Fitting a helical minibinder to Cas2

A surface made of strands poses a mixed chemical problem when nonpolar side chains lie beside charged ones: a binder must cover the former without leaving the latter buried and unpaired. The site considered here, on the bacterial CRISPR-associated endoribonuclease Cas2, presented that problem to a minibinder of 79 residues. All structures and outcomes below were computed, and none was measured.

Target sequence: MLVIITYDVNVTSQGGARRLRKVSKACQNYGQRVQNSVFECVLDSTQLKQLKIQLTEIIDQDKDSLRFYNLGKNYKTKVDHIGVNNSYDIDEPLIF

Starting binder: SRKAREEMKDILRNAVIILSMVVVHAGGRPEDRAILEKHRGQLQNVLDHANMKEMYAYLRQVMGAVIQIPRDDFRRKNQ

Structure prediction before any mutation:
């Protein structure tokens, strides 16, 4: 399935640039970087679960935000979020 | 191939569905709804007539909006 991953991180903050490089390296195992913090990945559901675990270990959940836009044929869960909860919670009641 | 083309069509349909969800979650602003309706209006023609290169270009335009609309909404709410 095709998944678009966005990673919001302040690269001038302590460790931010290192975290972005690590997230980029992990995502590029399954696809390509299309912007500084946007990745286009092709992976199955098992690989996506594994990637989420790996990315959760890299990011600072108090400061960083990950979003996963699932473009696959089975679209029951289209948008997932990991990290800081901003005032815009895209996965609340719209994730189906 | 024909299989790859059908898979791309499914991806395009899902991208427009995600754009609609994003627009609703961002408050359904007229500017965002206009973007959605532009892509919705083009979708069937793209599915029927576009080659793979054109489908990919369309996908990039739709996903550009999917990414940008939540960012703009966040900025407005945190001014």
């Amino acid at each position: 399935m095709l998944v678009i991953i966005t990673y919001d991180v302040n690269v001038t903050s302590q460790g931010g640039a290192r975290r972005l490089r690590k997230v980029s390296k992990a995502c590029q195992n399954y696809g390509q970087r299309v912007q500084n913090s946007v990745f286009e990945c092709v992976l199955d559901s098992t690989q996506l679960k594994q990637l989420k675990i790996q990315l959760t270990e890299i990011i600072d959940q108090d400061k960083d935000s990950l979003r996963f836009y699932n473009l696959g044929k089975n679209y029951k869960t289209k948008v997932d979020h990991i990290g800081v909860n901003n005032s815009y919670d895209i996965d609340e009641p719209l994730i189906f | 191939s024909r299989k790859a083309r059908e898979e791309m069509k499914d991806i395009l349909r899902n991208a427009v569905i995600i754009l609609s969800m994003v627009v609703v979650h961002a408050g359904g602003r007229p500017e965002d709804r206009a973007i959605l309706e532009k892509h919705r209006g083009q979708l069937q023609n793209v599915l029927d007539h576009a080659n793979m290169k054109e489908m990919y270009a369309y996908l990039r335009q739709v996903m550009g909006a999917v990414i940008q609309i939540p960012r703009d909404d966040f900025r407005r709410k945190n001014q």

In the starting model, the binder used its first and third helices. On helix 1, Ile11, Ile17 and Ile18 lay against a target patch comprising Leu2, Tyr69, Leu71 and Lys78. On helix 3, Met63 and Ile67 rested mainly on the strands, while Arg60 and Arg71 paired with the target's Glu40 and Asp8. Each variant added one binder mutation to the best design so far, called the incumbent.

Val66Ala shortened a helix 3 side chain that rested against the target's Tyr69. When the variant was compared with the starting design, its predicted binding was judged better. Ala66 made a backbone hydrogen bond to Tyr69, and the binder's Ile67 exchanged contact with target Val38 for contact with that tyrosine. The smaller residue probably let the helix settle more comfortably around the ring. This variant became the incumbent.

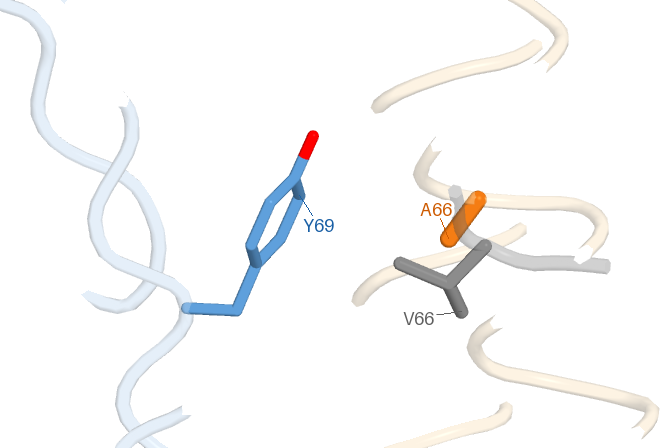
Val66Ala beside target Tyr69, with the old side chain in gray, the new one in orange and the target residue in blue. Throughout, dashed lines are the polar contacts of just the one model drawn; some don't hold up in repeat predictions, and the text doesn't count them.

Tyr56Phe, also on helix 3, removed the hydroxyl from a residue that hydrogen-bonded to the target's Glu40. The variant seemed, in the model, to bind less strongly than the incumbent. Phe56 kept no lasting contact with the target, suggesting that the ring was useful chiefly for presenting its hydroxyl to the carboxylate. Tyr56 stayed.

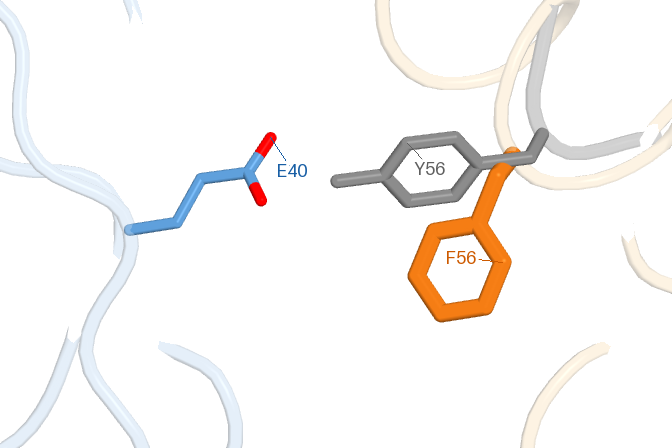
Tyr56Phe beside target Glu40.

Asn14Tyr replaced a small amide on helix 1 that touched the target's Leu71 and hydrogen-bonded both to its backbone and to target Lys78. If the binder took on this mutation, its engagement was expected to be severely impaired. The variant could not be placed reliably on the target, so its contacts were unknown. A bulky ring plausibly could not reproduce the amide's short-range bonds, and Asn14 was retained.

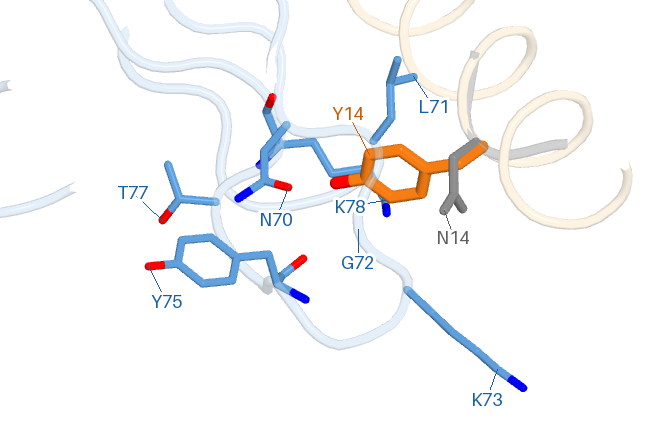
Asn14Tyr laid onto the earlier design's pose, with target residues including Leu71, Gly72 and Lys78.

Pro70Asp changed a helix 3 residue that only grazed the target's Arg67, Tyr69 and Tyr88. The binder with this mutation was predicted to outbind the incumbent. Asp70 lay against Arg67, formed a salt bridge with it and hydrogen-bonded to Tyr69. Farther along, the binder's Phe74 reached target Ser65, and its Arg75 paired with target Asp8. Both the new contacts and the removal of proline, which tends to distort helices, may have helped. Asp70 was carried forward with Ala66.

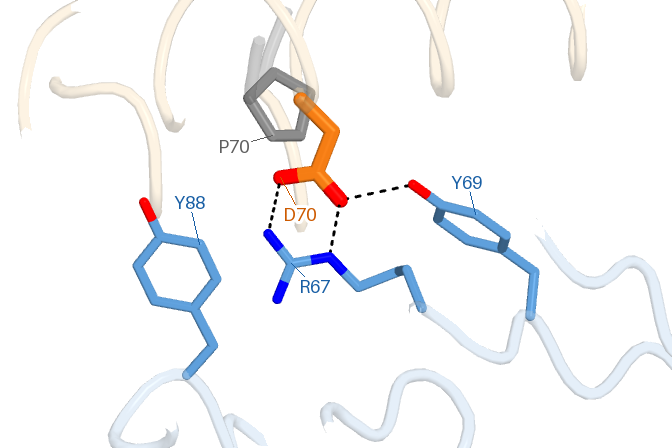
Pro70Asp among target Arg67, Tyr69 and Tyr88.

Arg60Trp put a large aromatic group on helix 3 in place of the salt bridge partner of target Glu40. With this mutation, modelled binding improved. Trp60 spread across the target's Ile4, Val34 and Val38 while still touching Glu40, against which the binder's Tyr56 now also rested. Covering this nonpolar patch was probably worth more than the lost charge pair. The incumbent now carried Arg60Trp/Val66Ala/Pro70Asp.

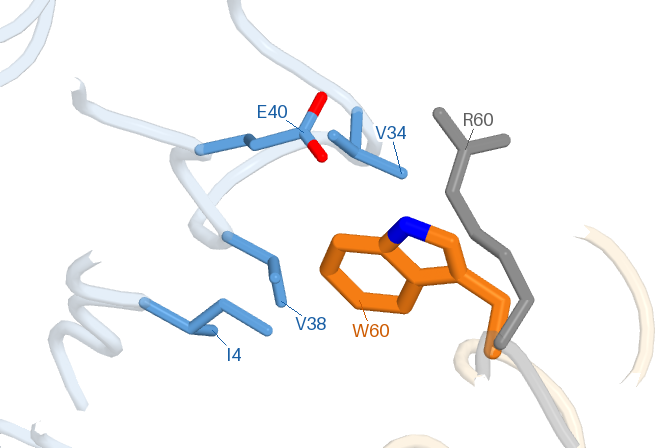
Arg60Trp with target Ile4, Val34, Val38 and Glu40.

Ala66Phe enlarged a residue that, in this incumbent, had no persistent target contact. Set against the incumbent, the variant's computed binding was judged far worse, and it was dropped. Phe66 did reach the target's Tyr69, but the binder's Tyr56 lost its hold on target Glu40, and its Trp60 lost target Ile4. The added bulk probably displaced helix 3, so that a local gain came at the expense of contacts several turns away.

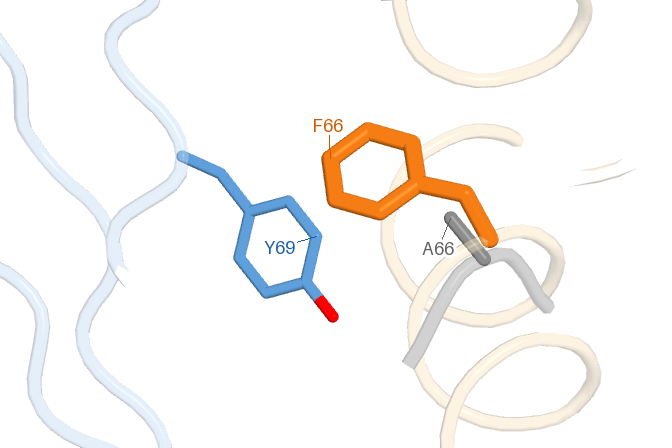
Ala66Phe beside target Tyr69.

Ser20Phe altered a helix 1 residue that brushed the target's Leu94 and Phe96. The prediction suggested that this variant bound about as strongly as the incumbent. Phe20 lay against target Pro93 and Phe96, and other contacts formed nearby, while the binder's Asp70 fitted less closely against target Arg67. These changes may have offset one another, or simply mattered little. Ser20 remained.

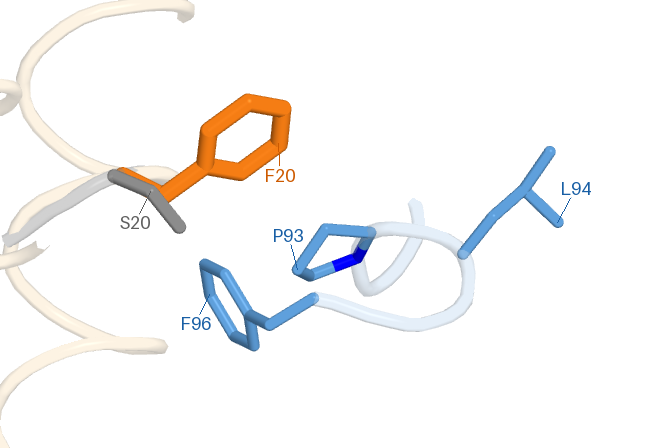
Ser20Phe with target Pro93, Leu94 and Phe96.

Asp70Val removed the carboxylate that bonded to the target's Arg67 and Tyr69. With valine in its place, engagement was expected to be preserved. Val70 nestled among target Arg67, Tyr69 and Tyr88, and the binder's Arg71 paired with target Asp8, although helix 1 lost some contacts. The salt bridge at position 70 therefore looked replaceable, and the earlier gain may have come from removing proline or from filling this spot more fully. The incumbent kept Asp70.

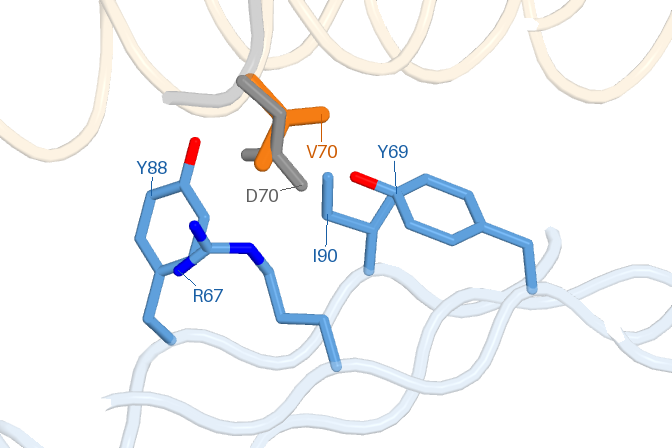
Asp70Val among target Arg67, Tyr69, Tyr88 and Ile90.

Ala66Lys introduced a long, positively charged side chain where alanine made no regular contact. This binder was predicted to underperform the incumbent by a wide margin and was set aside. No dependable bound arrangement emerged. Since alanine had also fared better than valine and phenylalanine, limited room was the simplest explanation, with the cost of burying a charge a possible addition.

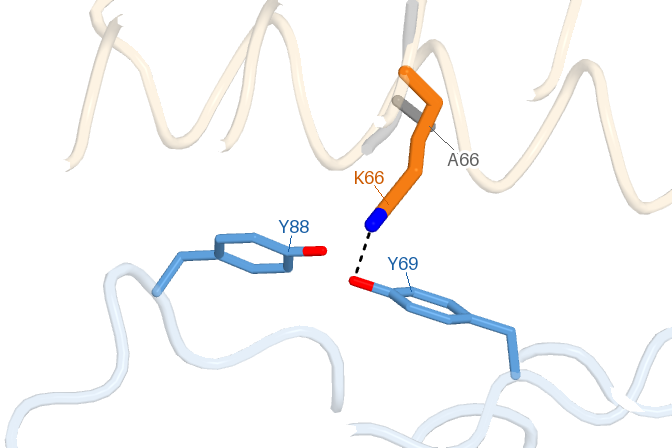
Ala66Lys with target Tyr69 and Tyr88.

Glu37Tyr changed a helix 2 residue that had no settled partner on the target. With the mutation, computed binding held steady. Tyr37 reached the target's Phe96, but this aromatic contact, near the end of the target chain, apparently added little. The mutation was not kept.

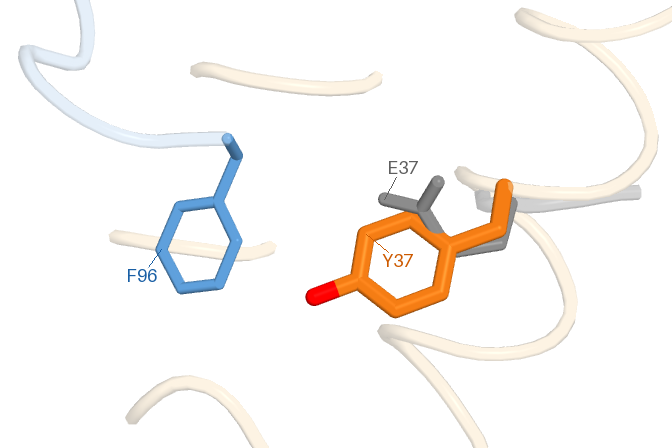
Glu37Tyr beside target Phe96.

Glu37Gln removed the charge from the same unengaged residue while keeping its shape. On comparison with the incumbent, predicted binding was judged equivalent. Gln37 found no stable partner either, and the binder's Arg71 lost a hydrogen bond to the backbone of target Tyr7. Position 37 appeared tolerant of quite different chemistries, and glutamate stayed.

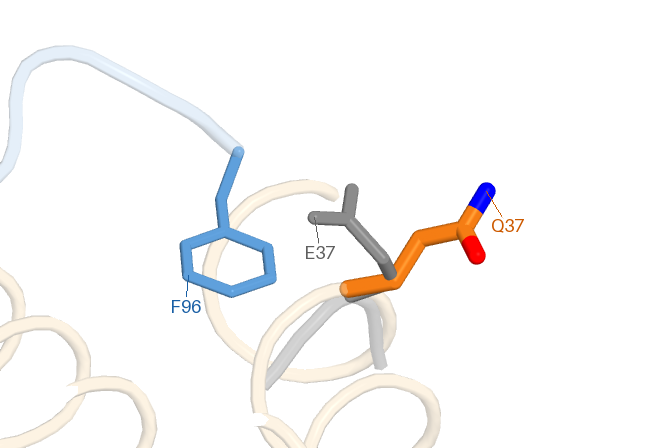
Glu37Gln with target Phe96.

Ser20Glu placed a negative charge where serine lightly touched the target's Leu94 and Phe96. In the model, the variant seemed to bind about as well as the incumbent, which was retained. Glu20 merely skimmed target Ile95, and the binder's Ile11 lost contact with target Leu71. With small, aromatic and acidic residues all comparable, position 20 probably contributed little.

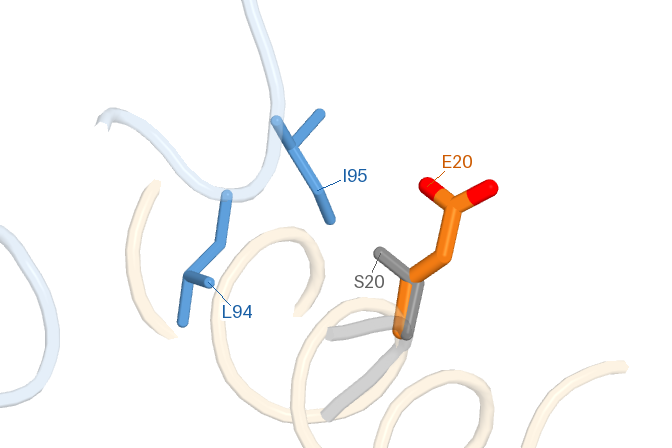
Ser20Glu with target Leu94 and Ile95.

Phe74Thr took from helix 3 a ring that lay against the target's Asp8, Ser65 and Val84. If the binder adopted it, engagement was predicted to be maintained. Thr74 made only glancing contact with target Asp8, Arg67 and Asn86, and some contacts elsewhere disappeared. The contacts did not explain why these losses had no evident cost. Phe74 was left in place.

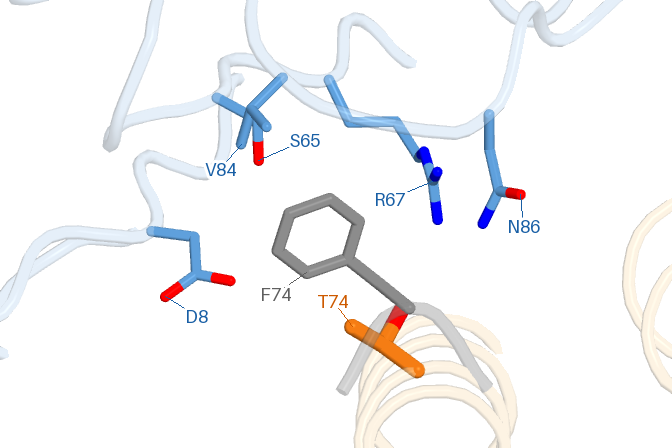
Phe74Thr among target Asp8, Ser65, Arg67, Val84 and Asn86.

His25Tyr enlarged a helix 1 ring that leaned on the target's Tyr88. The resulting binder was computed to underperform the incumbent and was discarded. Tyr25 touched both Tyr88 and target Leu94, while the binder's Arg71 lost its bond to target Tyr7. That bond had also vanished without penalty in Glu37Gln, so the contacts offered no clear cause. The larger ring may have fitted awkwardly against the target's loop.

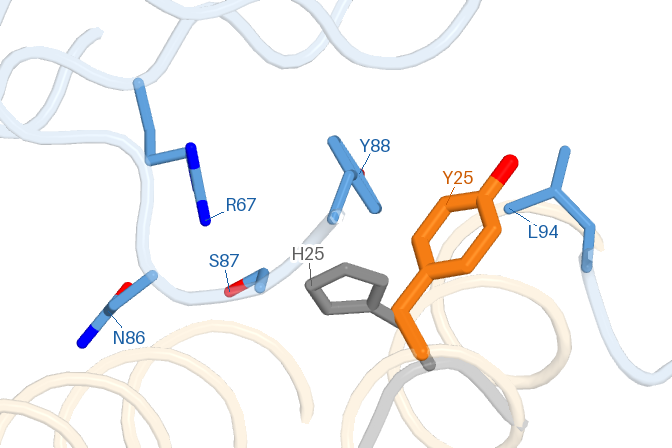
His25Tyr with target residues including Tyr88 and Leu94.

Ile67Phe exchanged a branched helix 3 side chain, seated on the target's Thr6 and Tyr69, for an aromatic one. With this mutation, predicted binding weakened sharply. Phe67 kept both partners and added target Ile4 and Val38, but the binder's Trp60 lost Val38, and its Tyr56 and Arg71 also gave up contacts. The ring probably competed for surface that tryptophan already covered. Ile67 was retained.

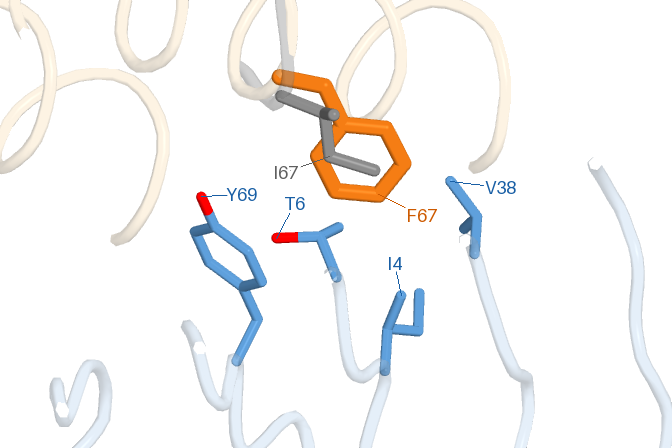
Ile67Phe with target Ile4, Thr6, Val38 and Tyr69.

Trp60Leu substituted a smaller nonpolar residue for the ring spanning target Ile4, Val34, Val38 and Glu40. Weighed against the incumbent, its modelled binding was judged much worse, so tryptophan stayed. Leu60 made no sustained target contact. Arginine and tryptophan had both reached the target, which suggested that nonpolar character helped here only with enough length and breadth.

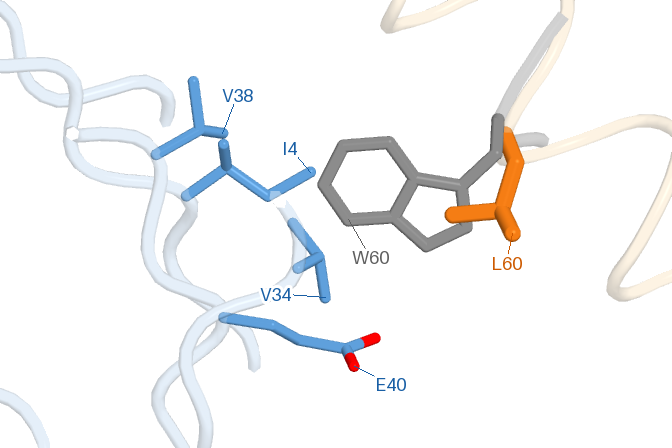
Trp60Leu with target Ile4, Val34, Val38 and Glu40.

His25Asn replaced the ring beside target Tyr88 with a compact amide. By prediction, the variant seemed to bind about as strongly as the incumbent. Asn25 still touched Tyr88, and helix 1 gained contacts with target Pro93 and Ile90, while the binder's Arg71 again lost its bond to target Tyr7. The position apparently accepted a smaller residue more readily than a larger one. His25 was kept.

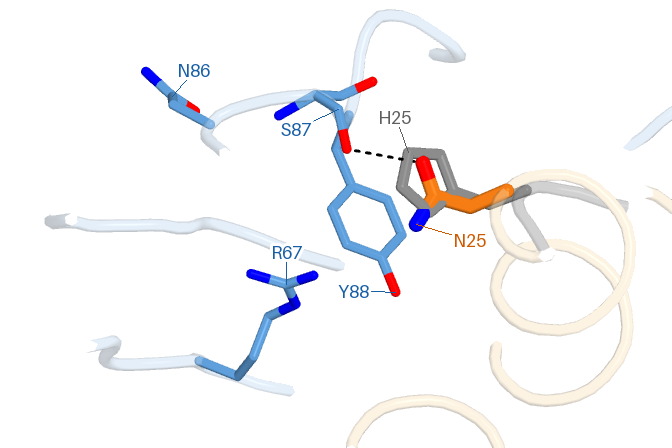
His25Asn with target Arg67, Asn86, Ser87 and Tyr88.

The best design overall was Arg60Trp/Val66Ala/Pro70Asp. It was predicted to bind far better than the starting design, and its interface was modelled with confidence.

Final binder: SRKAREEMKDILRNAVIILSMVVVHAGGRPEDRAILEKHRGQLQNVLDHANMKEMYAYLWQVMGAAIQIDRDDFRRKNQ

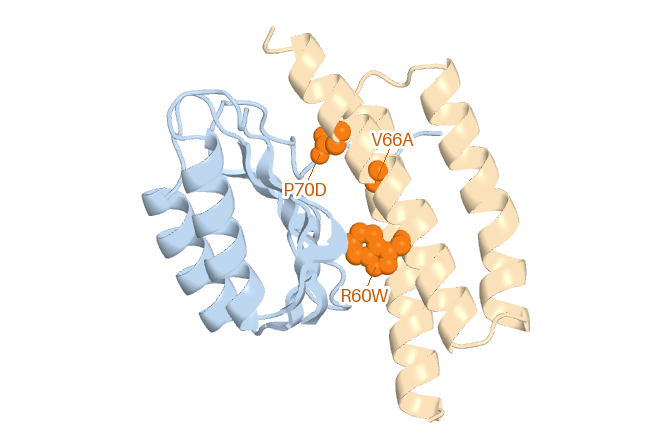
The final complex, with the target in pale blue, the binder in pale orange and the side chains that differ from the start as orange spheres.

The predictions favored a binder whose third helix fitted closely against the Cas2 strands. That meant a broad aromatic residue at position 60 over target Ile4, Val34 and Val38, a tyrosine at 56 to hydrogen-bond with target Glu40, a very small residue at 66 and a moderately sized aliphatic one at 67. At position 70, aspartate was preferred to proline beside target Arg67 and Tyr69, and valine served about as well. On helix 1, the favored arrangement kept the small amide of Asn14 bonded to the backbone of target Leu71 and Gly72, flanked by nonpolar contacts from the binder's Ile11 and Ile18, which were not varied.

Binder positions 20, 37 and 74 tolerated the replacements tried without predicted benefit. The predictions argued against extra bulk at 14, 25, 66 and 67, against shortening position 60 to leucine and against removing the hydroxyl at 56. Above all, they favored side chains sized to reach the target without displacing their neighbors.